# Side-chain replacements in a minibinder for a clostridial GntR protein

The target was a GntR-family helix-turn-helix regulatory protein from Clostridia, possibly a single domain of it. The site was a helical surface near its C-terminus, with isoleucines and alanines bordered by charged residues.

Target sequence: MLKFDPNIPVYLQIMEFLKKRIASGNLQPGEKLSSVREMAQMFGVNPNTIQRVLQELERENLIFTERGIGNFVTKDERVIAKMREEMAAKMIEDFIKSMNDIGFSDKEIIQLLEKKIKKEG

Starting 90-residue binder: SSALMRKLILILRIIILIGGSVGVALPAARRYLERARRRGDEKAAELIERVIERLREIASSGDSPEEKRRRMREAVERLEREHEEAEAAQ

Predicted complex (target, then binder):
Amino acid sequence: MLKFDPNIPVYLQIMEFLKKRIASGNLQPGEKLSSVREMAQMFGVNPNTIQRVLQELERENLIFTERGIGNFVTKDERVIAKMREEMAAKMIEDFIKSMNDIGFSDKEIIQLLEKKIKKEG
Amino acid sequence: SSALMRKLILILRIIILIGGSVGVALPAARRYLERARRRGDEKAAELIERVIERLREIASSGDSPEEKRRRMREAVERLEREHEEAEAAQ
Repeated sequence: MLKFDPNIPVYLQIMEFLKKRIASGNLQPGEKLSSVREMAQMFGVNPNTIQRVLQELERENLIFTERGIGNFVTKDERVIAKMREEMAAKMIEDFIKSMNDIGFSDKEIIQLLEKKIKKEG
Repeated sequence: SSALMRKLILILRIIILIGGSVGVALPAARRYLERARRRGDEKAAELIERVIERLREIASSGDSPEEKRRRMREAVERLEREHEEAEAAQ
């Protein structure tokens, strides 16, 4: 299932996984999430970890709770779009850092991308 | 500060190159503004604030996506010139 990096808190990794599913539309706006117990079983974690994840997602307005029913993906598509844009910006920055780490200069990165995009792969 | 500004300019150029929107450019610029402020780099913060304002104006316009991309390119080129001028003055 999800393979956890032992150097990163597990709840952060589950949050990132769920955020990606919301951003991609695999979890739709307004969709009911699996229960705390179901997610704990799916991820192989203590239910308290899932409760922490859901609390943090709700604090970010990515999910909401209906008392007695469960947790739902936000219906606010602008919040989801904003999250996707923030994730994309960070991914671009991480890409540049990774390329620099293996010796590509900033100029070489731009040149490589221009070449790839113009050729359509 | 010089390294910080060069990285931001690179990120914005990549966003434009791959067809990214102003909505992707804005959070990138805001992150670099926070970094500039944490470092006490008032000149970098000033320049980044200017490009953020230009990007916000583009985002709120009724322009076509193609025209918004053109205006983004102009805003990034202007940022690069302002940075070069600030570097030359030091």

All structures and outcomes here are model predictions, untested at the bench.

Binder helix 1 lay along target I92, I96, I110 and L113, while helix 2 covered the stretch from target E85 to E93. Below, residues numbered 35 or lower belong to the binder and higher ones to the target. Each candidate was made from, and compared with, the best design so far, called the working design.

## 1. I11V/I14V

I11V/I14V gave a better predicted binder. Both replacements shortened a branched side chain in helix 1. V11 kept target I96 but let go of E93, while V14 still met I92, I96 and L113. Nearby, binder I18 picked up I92 and L17 lost I117.

Less bulk may have let the helix settle differently against the hydrophobic patch, though neither valine can be credited alone. This became the working design.

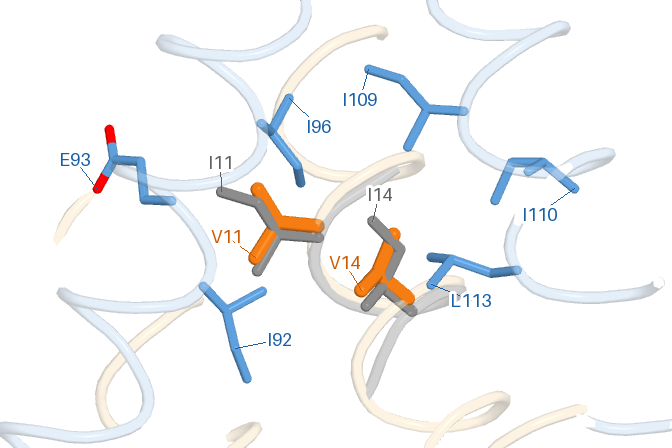
I11V and I14V near target I92, E93, I96 and L113, with old side chains gray, new ones orange and target residues blue. The close-ups each come from a single predicted structure, whose polar contacts are dashed; the description keeps to bonds found in a majority of the models.

## 2. L17G/Y32N

With L17G/Y32N, computed binding fell sharply. L17 in helix 1 had rested against target L113 and E114, whereas glycine only grazed I117. In helix 2, N32 kept the hydrogen bond to E93 but lacked the tyrosine's packing there, and V11 regained E93.

Both replacements removed nonpolar surface, and glycine also tends to loosen a helix, so either could have been responsible. Neither was kept.

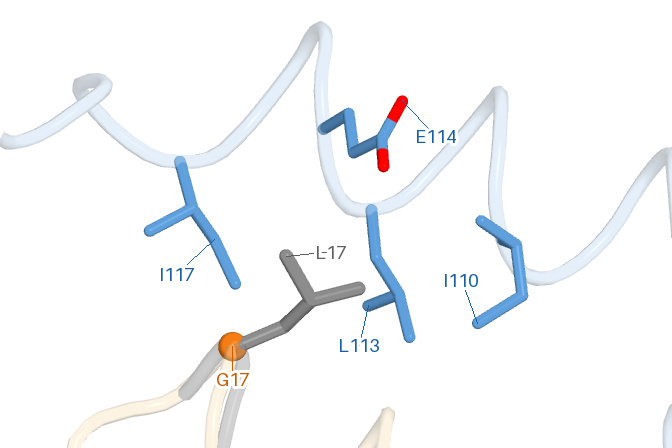
L17G beside target I110, L113, E114 and I117.

## 3. V14I/V24T

V14I/V24T was disfavored by the calculation. The restored I14 met the same target residues as valine, and L17 recovered I117. In helix 2, T24 held A88 and A89 but lost E85.

Threonine resembles valine in shape, but its hydroxyl may suit a surface of alanine methyl groups poorly. The extra bulk at 14 could also have contributed. Both valines stayed.

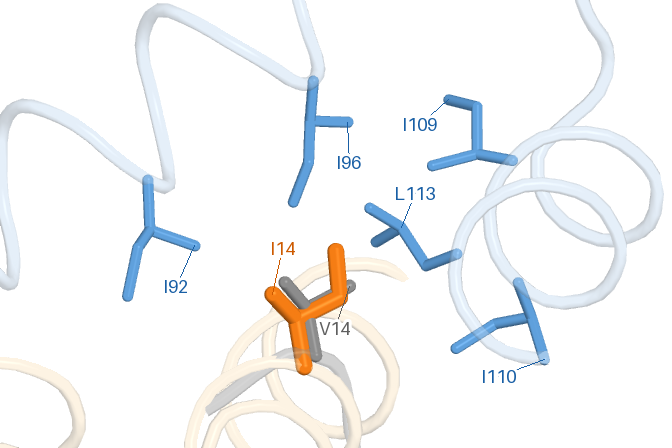
V14I among target I92, I96, I109, I110 and L113.

## 4. V11A

V11A left computed binding about the same. Valine had packed against target I96, while alanine merely brushed I92 and I96. Binder Y32 also lost its hydrogen bond to E93. Apparently neither interaction was essential here, but V11 remained in the working design.

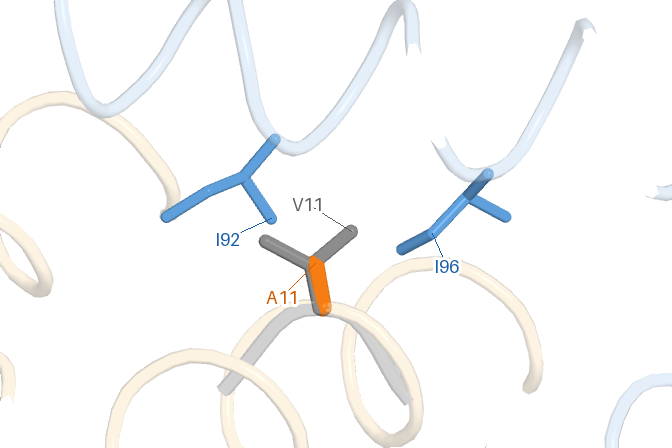
V11A facing target I92 and I96.

## 5. P27I

The calculation neither favored nor disfavored P27I. Proline, early in helix 2, had touched target E86 and A89. Isoleucine kept both and added E85, and binder S21 gained a hydrogen bond to E85. The broader contact brought no evident benefit, so proline stayed.

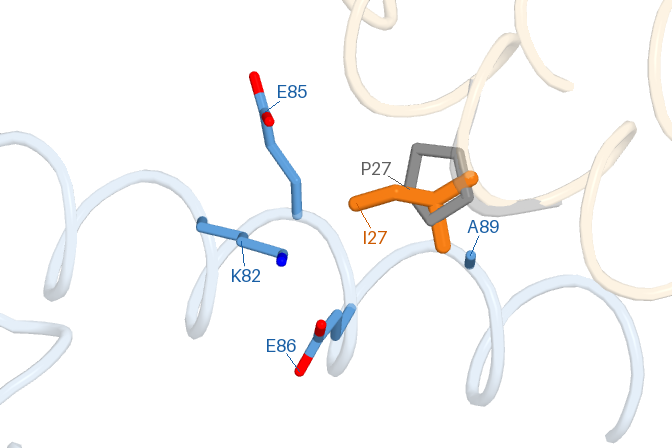
P27I near target K82, E85, E86 and A89.

## 6. P27A

P27A was a predicted gain. Alanine sat against target E85 and E86, giving up proline's contact with A89.

The contacts alone did not explain this, since isoleucine had reached both glutamates too. Plausibly, alanine suited the helix better than proline, which lacks a backbone NH, or isoleucine, which branches close to the backbone. P27A joined the two valines in the working design.

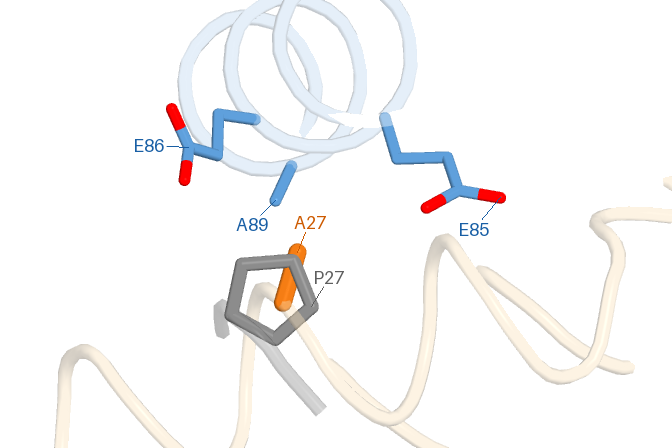
P27A against target E85, E86 and A89.

## 7. A27G

A27G made the design less likely to bind, by the model. Without the methyl group, position 27 only skimmed target E85, E86 and A89, and the Y32 hydrogen bond to E93 disappeared.

That bond had also gone in candidate 4 without a penalty, so poorer local packing and a more flexible helix were likelier causes. Alanine was retained.

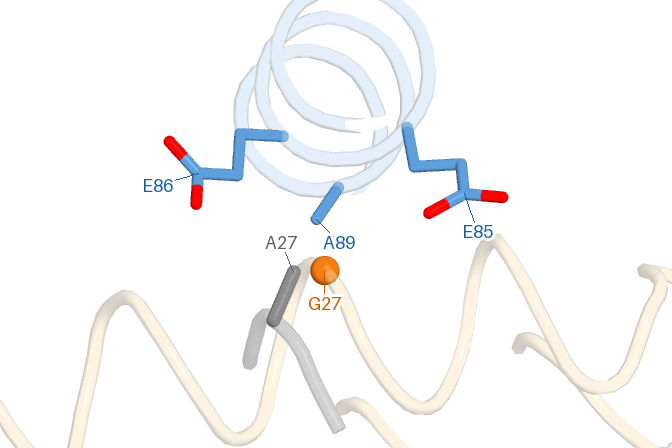
A27G beside target E85, E86 and A89.

## 8. G23N/R31A

G23N/R31A produced essentially no predicted change. In helix 2, N23 packed against target E85, which glycine had scarcely reached. A31 made no lasting contact, forfeiting arginine's packing against K90 and its salt bridge to E93. V11 regained E93.

The salt bridge may have been dispensable, perhaps because binder R35 also paired with E93, or N23 may have offset its loss. The working design stood.

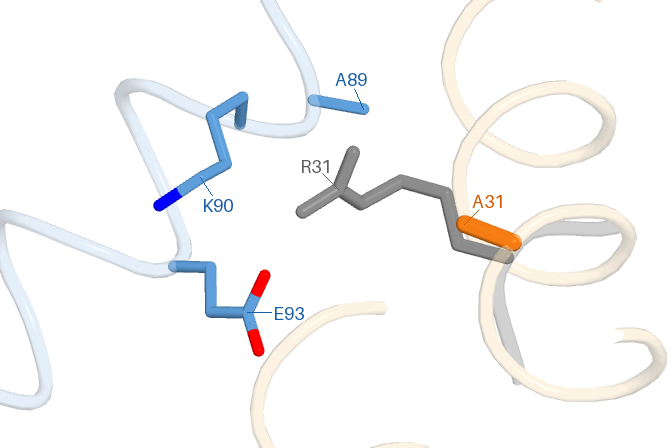
R31A opposite target A89, K90 and E93.

## 9. A27G/R31W

A27G/R31W was a much poorer predicted binder. G27 again made only glancing contact, here with target E86 and A89. W31 lay against K90 and E93 without the salt bridge, and V11 touched E93.

Since A27G alone had cost less, tryptophan appeared to add to the damage. Alanine at 31 had been tolerated alongside N23, which pointed to the bulky ring between charged side chains more than to the missing charge. Both replacements were dropped.

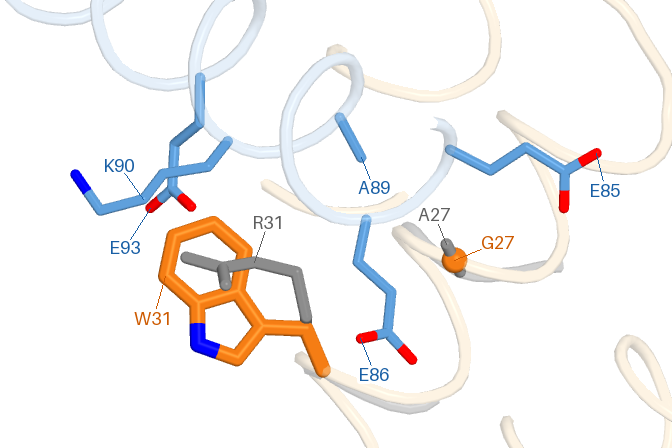
A27G and R31W along target E85, E86, A89, K90 and E93.

## 10. R13Q/V24I

Computed binding held roughly level with R13Q/V24I. Position 13 in helix 1 stayed at the fringe of target I110, and I24 covered E85, A88 and A89 just as valine had. Position 24 seemed to have room for a slightly larger hydrophobic group, but the pair was not adopted.

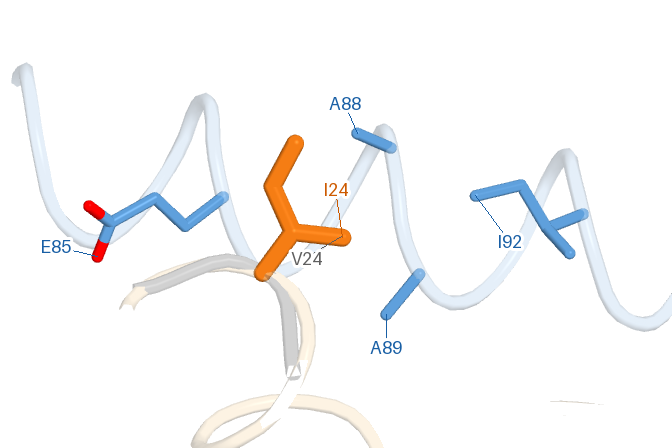
V24I over target E85, A88, A89 and I92.

## 11. L10E

L10E brought a predicted loss. Glutamate occupied leucine's place between helix 1 and target I96, D106 and I110, but put a negative charge close to D106. Binder L17 also shifted from I110 to I117.

Charge repulsion, together with the cost of placing a carboxylate among isoleucines, probably explained the result. The neighbors were unchanged, but the chemistry no longer matched them. L10 stayed.

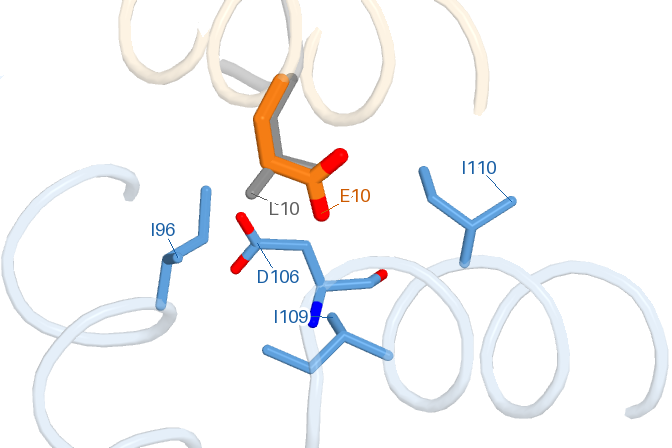
L10E amid target I96, D106, I109 and I110.

## 12. S21K

S21K was about as likely to bind as the working design, by the model. Serine, in the loop between helices 1 and 2, had been marginally in contact with target E85. Lysine formed no stable contact, so a nearby opposite charge did not guarantee a salt bridge. It was not kept.

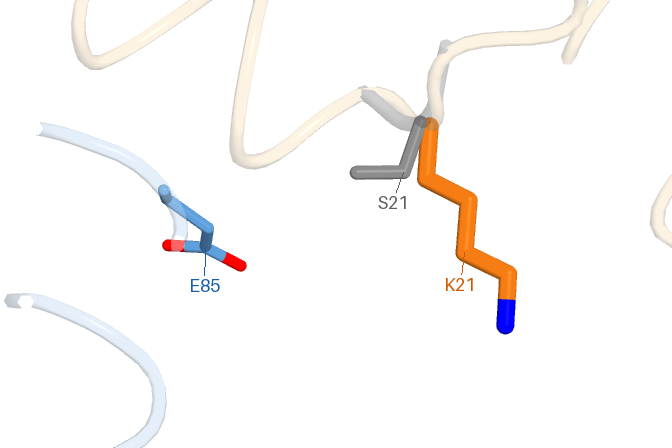
S21K near target E85.

## 13. I15Y/R35V

The calculation strongly disfavored I15Y/R35V. In helix 1, Y15 kept isoleucine's contact with target I92, added packing against A89 and hydrogen-bonded to the A89 backbone. In helix 2, V35 lost arginine's salt bridge to E93 and no longer engaged the target. The Y32 hydrogen bond to E93 went too.

Weaker polar pairing around E93, crowding by the new ring, or both could have outweighed the added contacts. The working design was unchanged.

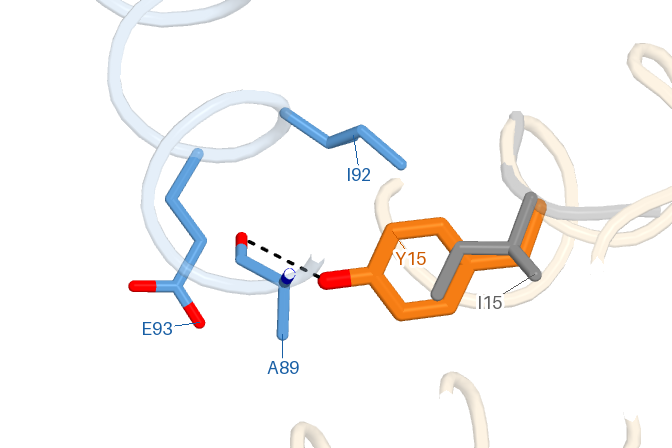
I15Y beside target A89, I92 and E93.

## 14. K7Y/R31N

K7Y/R31N was neither a predicted gain nor a loss. In helix 1, Y7 preserved lysine's hydrogen bond to target N100 and traded the D106 salt bridge for packing against I96. N31 disengaged from K90 and E93, while V11 reached E93 and L17 reached I117.

New packing may have compensated for the lost salt bridges, and R31 again looked replaceable. Neither replacement was carried forward.

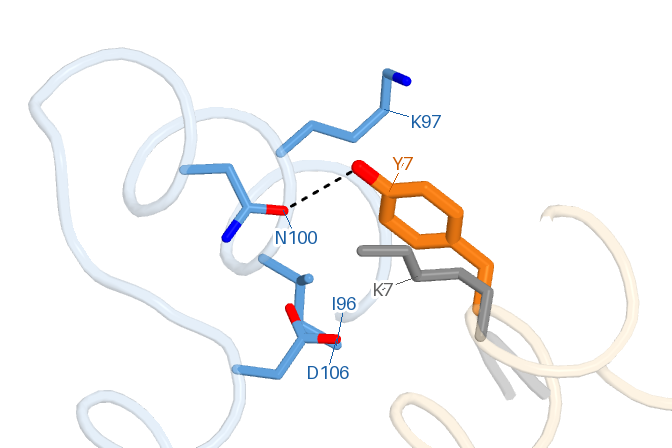
K7Y near target I96, K97, N100 and D106.

## 15. I15F/V24N

Computed binding went down with I15F/V24N. F15 extended beyond target I92 to A88 and A89, while N24 kept only a faint touch on E85 and A88. Binder V11 gained I92, but V14 lost I96 and I18 lost I92.

The ring may have disturbed the seating of helix 1, and asparagine probably covered the alanines poorly. The pattern echoed candidates 3 and 13, although none isolated position 15 or 24. Both replacements were discarded.

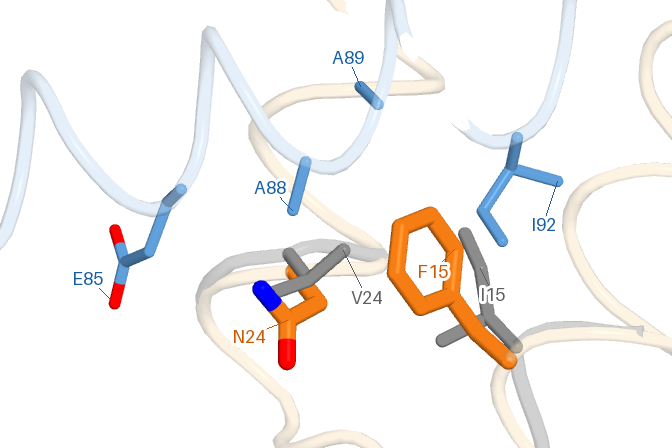
I15F and V24N around target E85, A88, A89 and I92.

## 16. A28M/R31H

A28M/R31H yielded a poorer predicted binder. In helix 2, M28 pressed against target A89, which alanine had hardly reached. H31 lost K90 and the salt bridge, remaining only loosely near E93.

Other candidates had lost the R31 contacts without a net penalty, so methionine's bulk or histidine's ring was the likelier cause, though the two could not be separated. Neither was kept.

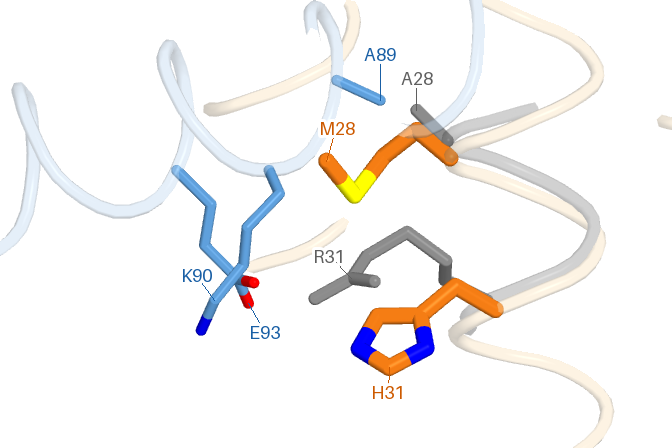
A28M and R31H facing target A89, K90 and E93.

## What the predictions favor at this site

The best design overall was candidate 6, carrying I11V/I14V/P27A. It was a far better predicted binder than the start, with a confidently modelled interface.

Final sequence: SSALMRKLILVLRVIILIGGSVGVALAAARRYLERARRRGDEKAAELIERVIERLREIASSGDSPEEKRRRMREAVERLEREHEEAEAAQ

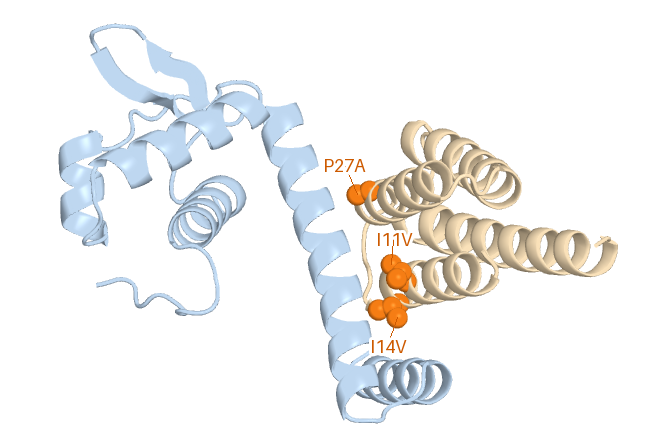
The final complex, with the target pale blue, the binder pale orange and side chains differing from the start shown as orange spheres.

The predictions favored compact aliphatic side chains on helix 1, with binder L10, V11, V14, I15, L17 and I18 covering target I92, I96, I110 and L113. Position 11 also accepted alanine. On helix 2, they favored alanine at 27 against E85 and E86, and valine or isoleucine at 24 over A88 and A89.

Around that core, binder Y32 and R35 engaged target E93 and seemed worth keeping, although each was replaced only as part of a pair. K7, which met N100 and D106, and R31 were more negotiable.

The clearest things to avoid were glutamate at 10, beside target D106, and glycine at 27. Paired replacements also cast suspicion on glycine at 17, polar residues at 24, aromatic rings at 15 or 31, and methionine at 28. Overall, the calculation favored modest, helix-friendly side chains matched to their neighbors, and extra contacts alone did not raise predicted binding.